# Designing a minibinder for mitochondrial zinc maintenance protein 1

The target is mitochondrial zinc maintenance protein 1 from Pucciniales.

Target sequence: MTRSGILRHQAVKVYKQLIRLSDHYPDPSYNLAGKTRECFRSTMSRLEGIQDGTLREEELAKSISKAIFIRKEVEALIFLSRYRELKRRYGDTRHSPN

Starting binder: DEEEEEEEELMEELRALMAEFMREMRNFPRLMRRIARRRRRRGGSGDDEEEDRREIIREEQRMARIFQRILKVLQKLLLQ

Modelled complex:
């Protein structure tokens, strides 16, 4: 498997993870899944225009890092939103450091 | 370039906002404990209860503002 093939597989994996997270996104009016698909297609189209294979791989790696960052922040936001709602509803004195 | 710098600034802002949101989430139990301690000392009058309610609302409004800013920054990151 080439390095380019490895990076492409990683990108698909991260973007699929983001799409799965969109079902739990705390703003139901925001189409996170749709925007994630648009971002992926736009990114891949832009990278296809890069002639230098080394530069293309570096740009793909940067895109993967950004997507991983966004995924982690979305995961944290989903968790905190659920925790905040549970605290308002059921728990007023329970202390659980995270 | 300018787009890459804007992206990094947005990522830094998001990280800072998430940290602030987590800090406020931790502050809420501390606020509730402080209110409970004050009620034991003062005997829990109607005026005291109204002041406690306003403190709680102010803290929830702070968290809501941070949350909405987080959503806006995420939207800007995803538009690229």
């Amino acid at each position: 498997m080439t390095r380019s093939g490895i990076l492409r597989h990683q990108a698909v994996k991260v973007y699929k993870q983001l799409i799965r997270l969109s079902d739990h996104y705390p703003d139901p009016s925001y189409n996170l899944a749709g925007k994630t698909r648009e971002c992926f297609r736009s990114t891949m189209s832009r990278l296809e225009g890069i002639q230098d294979g080394t530069l293309r791989e570096e740009e793909l790696a940067k895109s993967i890092s950004k997507a991983i960052f966004i995924r982690k922040e979305v995961e944290a936001l989903i968790f905190l939103s659920r925790y905040r709602e549970l605290k308002r509803r059921y728990g007023d004195t329970r202390h659980s450091p995270n | 370039d300018e787009e890459e710098e804007e992206e990094e600034e947005l990522m830094e802002e998001l990280r800072a906002l998430m940290a602030e949101f987590m800090r406020e989430m931790r502050n809420f139990p501390r606020l509730m404990r402080r209110i409970a301690r004050r009620r034991r000392r003062r005997g829990g009058s109607g005026d005291d209860e109204e002041e406690d309610r306003r403190e709680i609302i102010r803290e929830e409004q702070r968290m809501a503002r941070i949350f909405q800013r987080i959503l806006k920054v995420l939207q800007k990151l995803l538009l690229q």

All structures and changes in binding described here are computational predictions, not experimental observations.

## The helical face and its margins

Trial 1 combines E7R, I70E and L74I and gives a poorer predicted binder than the starting design. Originally, binder E7 forms a salt bridge with target K66, binder I70 rests on target L77, and binder L74 meets target Y25 and V74. The variant has no reliable modelled pose, perhaps because arginine repels the lysine or glutamate brings charge into a nonpolar patch. The starting design remains the template, the best design so far, which only an improvement replaces.

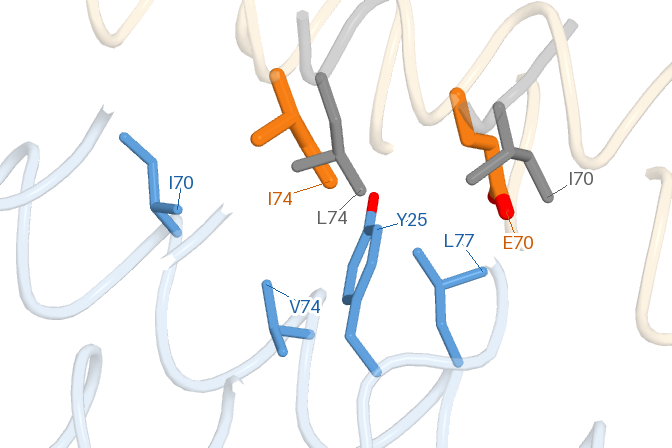
L74I and I70E near target Y25, V74 and L77, with old side chains gray, new ones orange and target residues blue. Here and below, any dashes link polar atoms that lie close in one sampled model; the description keeps to bonds found in a majority of the models.

In trial 2, P29E leaves predicted binding about the same. The proline only grazes target K87 and R94, whereas glutamate lies against target Y83 and K87 and hydrogen-bonds to the tyrosine. These added contacts bring no evident benefit, and the template keeps proline.

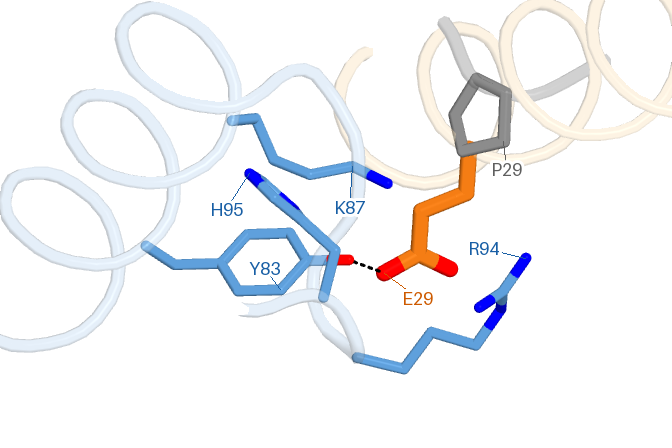
P29E beside target Y83, K87 and R94.

Trial 3 pairs M25W with P29Y, and the result is a poorer predicted binder. Binder M25 normally sits against target Y83, but the variant's placement is uncertain. Two larger aromatic side chains may crowd this margin.

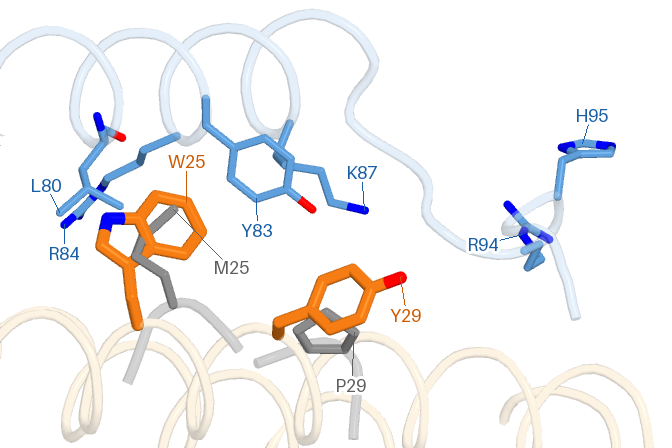
M25W and P29Y near target Y83, R84 and K87.

Trial 4, with R34F and Q75D, produces a poorer predicted binder. Binder position 34 makes no lasting target contact in either form. At position 75, packing against target Y30 gives way to a backbone hydrogen bond with it and a salt bridge to target K35. Although contacts appear elsewhere, binder L78 loses touch with target Y30, a possible cost.

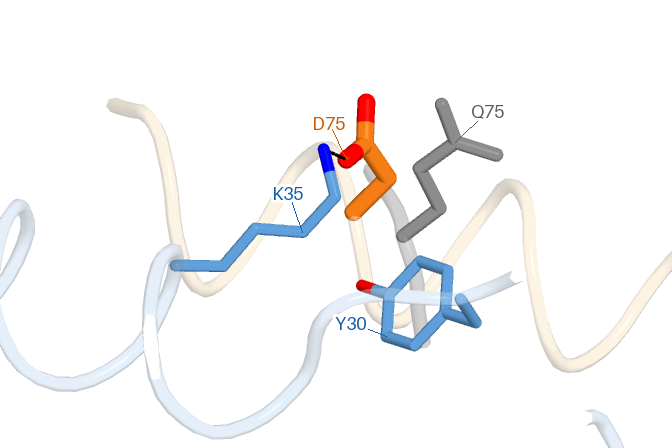
Q75D beside target Y30 and K35.

## Around target F69, I70 and Y30

The trial 5 variant, carrying L14H, F21L and Q80E, is a far poorer predicted binder. In the template, binder L14 lies against target F69 and E73, binder F21 meets target L80, and binder Q80 brushes target K66. No dependable pose emerges after mutation. A polar histidine at 14 or a smaller side chain at 21 could weaken the nonpolar face.

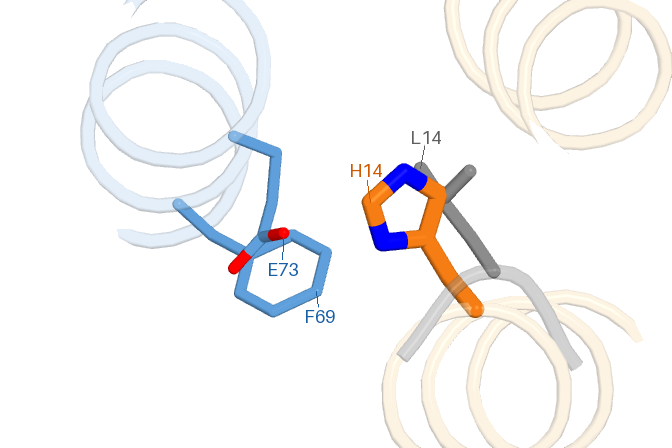
L14H beside target F69 and E73.

Trial 6 introduces L14V and L78N, also giving a far poorer predicted binder. Its pose is unresolved, but valine may be too short to reach target F69, and polar asparagine seems ill suited to replace binder L78 against target Y30 and I70.

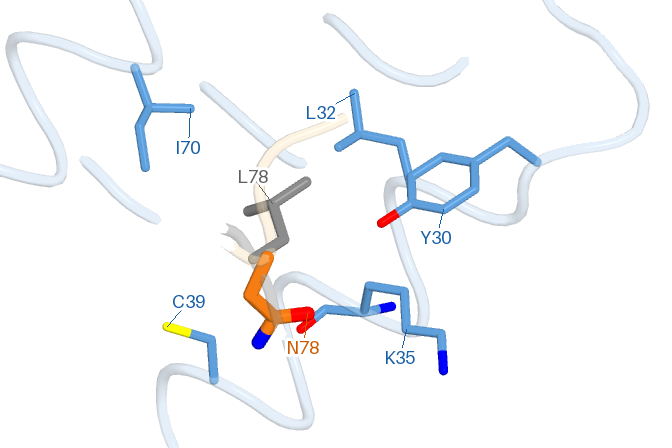
L78N near target Y30, L32 and I70, with the variant superimposed on the template's pose.

With E4W and L78D, trial 7 yields a much poorer predicted binder. Tryptophan cannot keep the salt bridge from binder E4 to target K62, and aspartate brings charge to a leucine's packing site. Either could be responsible, and the complex is too uncertain to show new contacts.

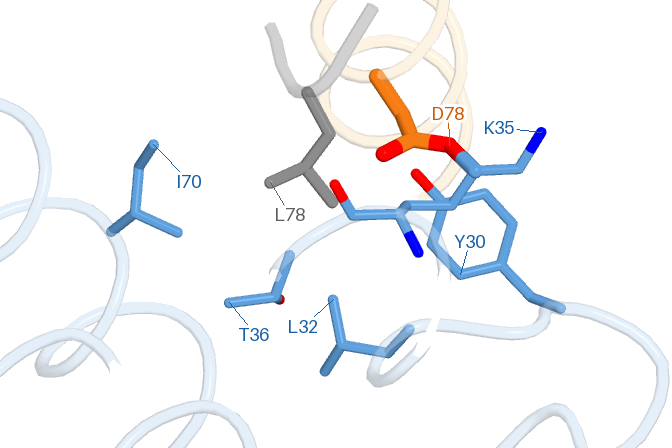
L78D near target Y30, K35 and I70.

Trial 8 combines Q75D, L78I and L79Y to give a better predicted binder, which becomes the template. Binder D75 keeps the packing against target Y30 and adds a hydrogen bond to it. Binder I78 retains target Y30 and I70 and also reaches K35, a lysine that binder L79 grazed; Y79 has no consistent partner. Unlike asparagine or aspartate, isoleucine keeps position 78 hydrophobic, which probably matters. Q75D also appears in the poorer variant of trial 4, so no single mutation can claim the gain.

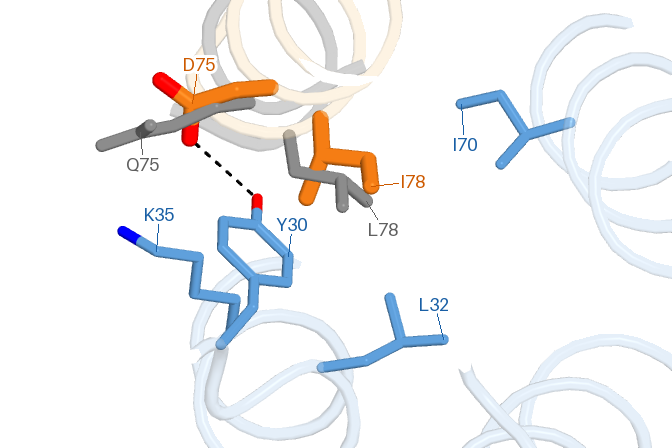
L78I and Q75D among target Y30, L32, K35 and I70.

## Around target P26, L77 and L80

In trial 9, F67R, I70V and L71A make a far poorer predicted binder. Binder R67 keeps the phenylalanine's contact with target P26 but loses target L77, which binder V70 now only skims. Binder position 71 exchanges target Y25 for Y30, and binder I78 loses target I70. Removing so much nonpolar surface probably hollows out the interface, despite some new contacts elsewhere.

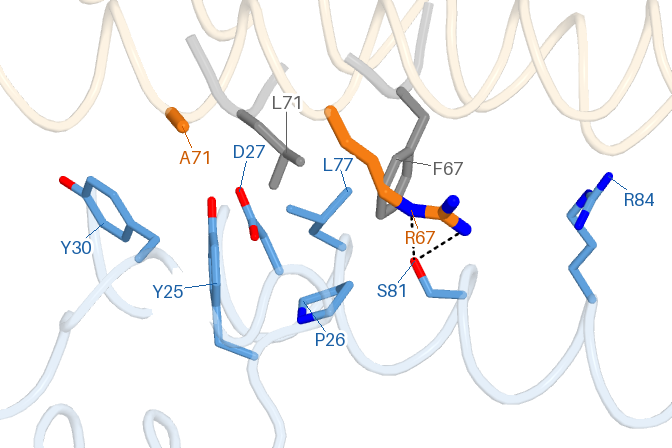
F67R and L71A near target Y25, P26, Y30 and L77.

Trial 10 tests M22L alone, and predicted binding is essentially unchanged. Leucine touches target L80 more lightly than methionine does, suggesting some tolerance here. The template retains M22.

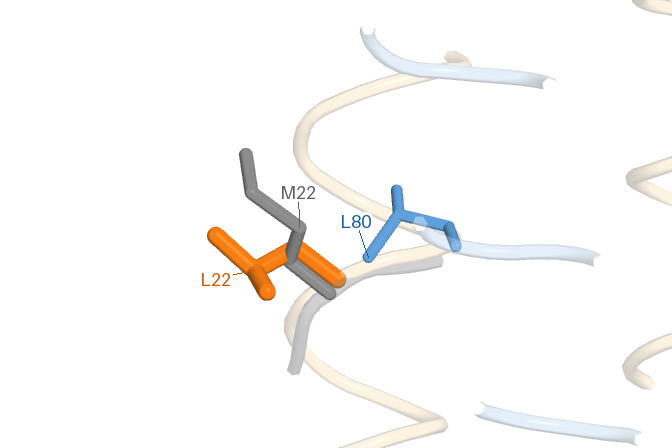
M22L beside target L80.

## The binder's termini and the target's basic residues

E3R, in trial 11, gives a better predicted binder and enters the template. Binder E3 has no stable target contact, while R3 sits near target R46, where like charges should repel. The local contacts therefore do not explain the gain, although binder L77 does pick up packing against target I70 elsewhere.

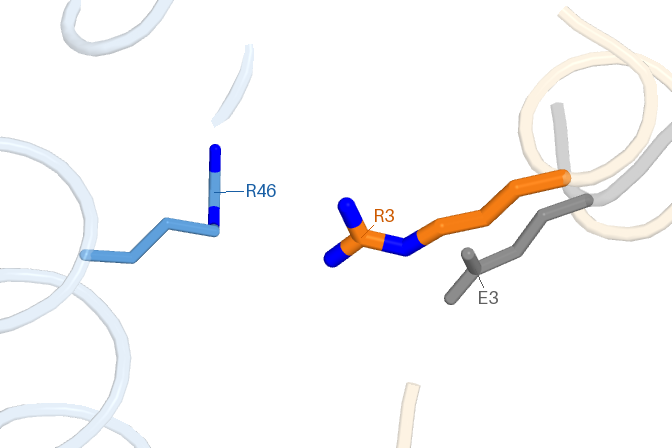
E3R near target R46.

Trial 12 makes R33Q and L77D, and the variant is a far poorer predicted binder. Binder R33 only brushes target H95, whereas binder L77 rests on target I70 and forms a backbone hydrogen bond to target K66. With no trustworthy new pose, charge at this nonpolar contact is a plausible but unproven cause.

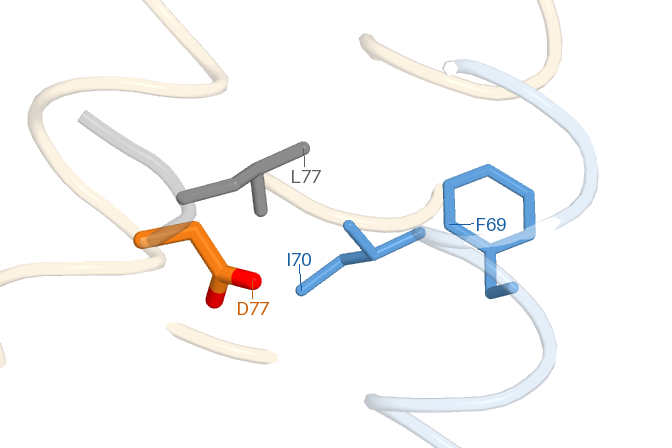
Binder L77D beside target F69 and I70.

A64V and Q80V give a poorer predicted binder in trial 13. Binder position 64 loses its faint contact with target R84, and position 80 still grazes target K66. Binder L77 gains packing against target K66 and F69, but binder I78 loses target K35 and I70, so the cost may be indirect.

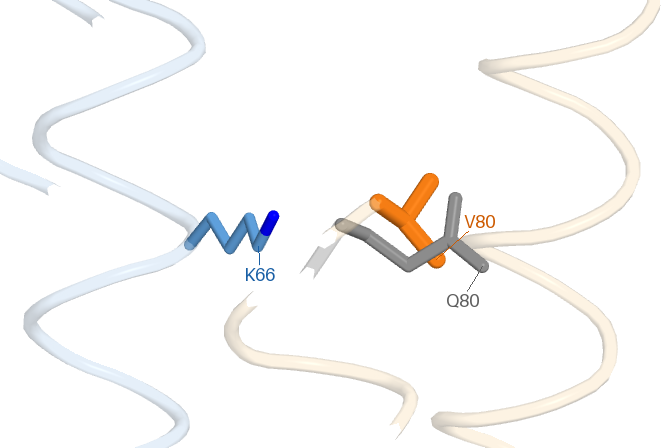
Q80V near target K66.

## Across the face from target K66 to R84

Trial 14 brings together E7R, M11F and F67I, producing a far poorer predicted binder. Its binding mode is uncertain. Arginine may again repel target K66, phenylalanine may crowd the methionine's place against target K66 and F69, and isoleucine may not span target P26 and L77 as binder F67 does.

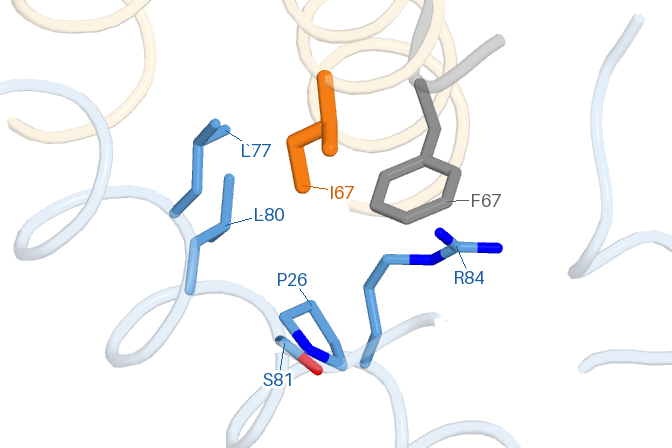
F67I near target P26, L77 and S81.

Trial 15, with E60D, F67Y and L77W, likewise gives a much poorer predicted binder. No convincing pose is found. Aspartate shortens a side chain that scarcely reaches target R84, tyrosine adds a hydroxyl near nonpolar target P26 and L77, and tryptophan may be too bulky beside target I70. Their effects cannot be separated.

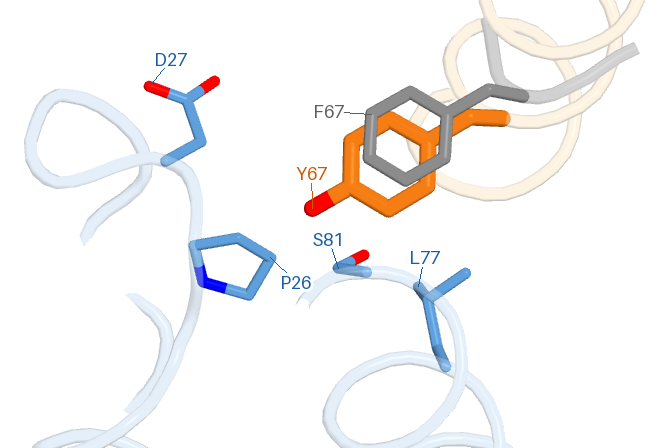
F67Y near target P26, D27, L77 and S81.

Trial 16 pairs E7V with M63I and yields a better predicted binder, so both are kept. Binder V7 gives up the salt bridge to target K66 but still lies against it, plausibly along the lysine's hydrocarbon stem. Binder I63 settles against target R84, which methionine only grazed. Binder F21 gains target L77 and binder L77 gains target F69, while binder I78 loses target K35. Either mutation, or both, may supply the benefit.

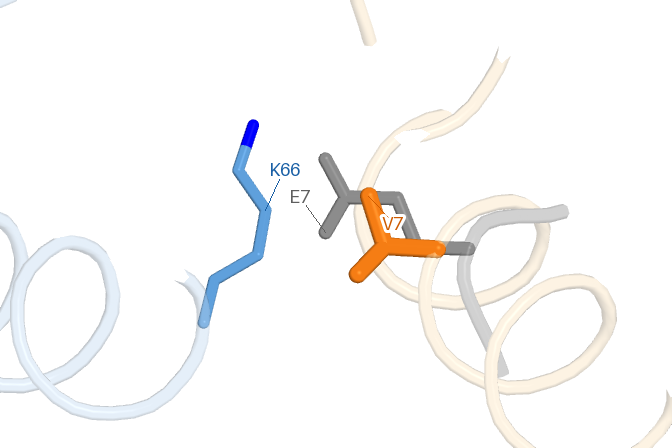
E7V beside target K66.

## The whole interface

The best design comes from trial 16 and carries E3R, E7V, M63I, Q75D, L78I and L79Y. It is a far better predicted binder than the start, with a confidently modelled interface.

Final binder: DEREEEVEELMEELRALMAEFMREMRNFPRLMRRIARRRRRRGGSGDDEEEDRREIIREEQRIARIFQRILKVLDKLIYQ

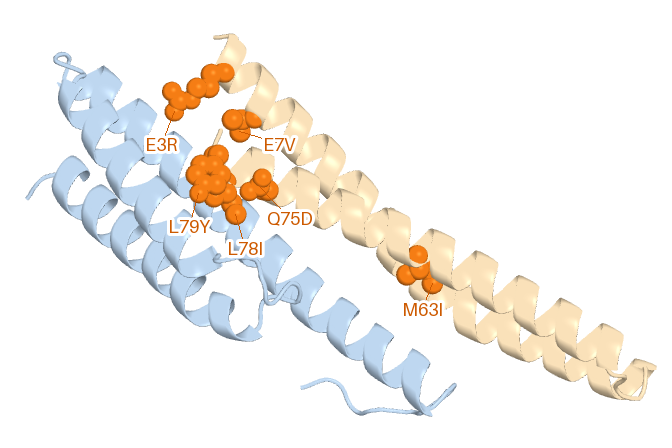
The final complex, with the target pale blue, the binder pale orange and the mutated side chains as orange spheres.

The predictions favor a broad hydrophobic face built from both binder helices. On the first, M11, L14, M18, F21, M22 and M25 follow target F69, A76, L77, L80 and Y83. On the second, F67, I70, L71 and L74 cover target Y25, P26, V74 and L77, while binder L77 and I78 meet target Y30, F69 and I70. Phenylalanine appears to suit binder position 67, leucine positions 14 and 77, and leucine or isoleucine position 78.

At the rim, the favored design pairs binder E4 with target K62 and binder E60 with target R84, and hydrogen-bonds binder D75 and Y79 to target Y30 and K35, respectively. Branched nonpolar side chains at binder positions 7 and 63 lie against target K66 and R84. Arginine is preferred to glutamate at binder position 3, for reasons that remain unclear.

The predictions disfavor variants that put polar or charged groups into the hydrophobic face, markedly shrink or enlarge its side chains, or place arginine at binder position 7. These cautions come from combined mutations, so they apply more firmly to the face as a whole than to any one residue.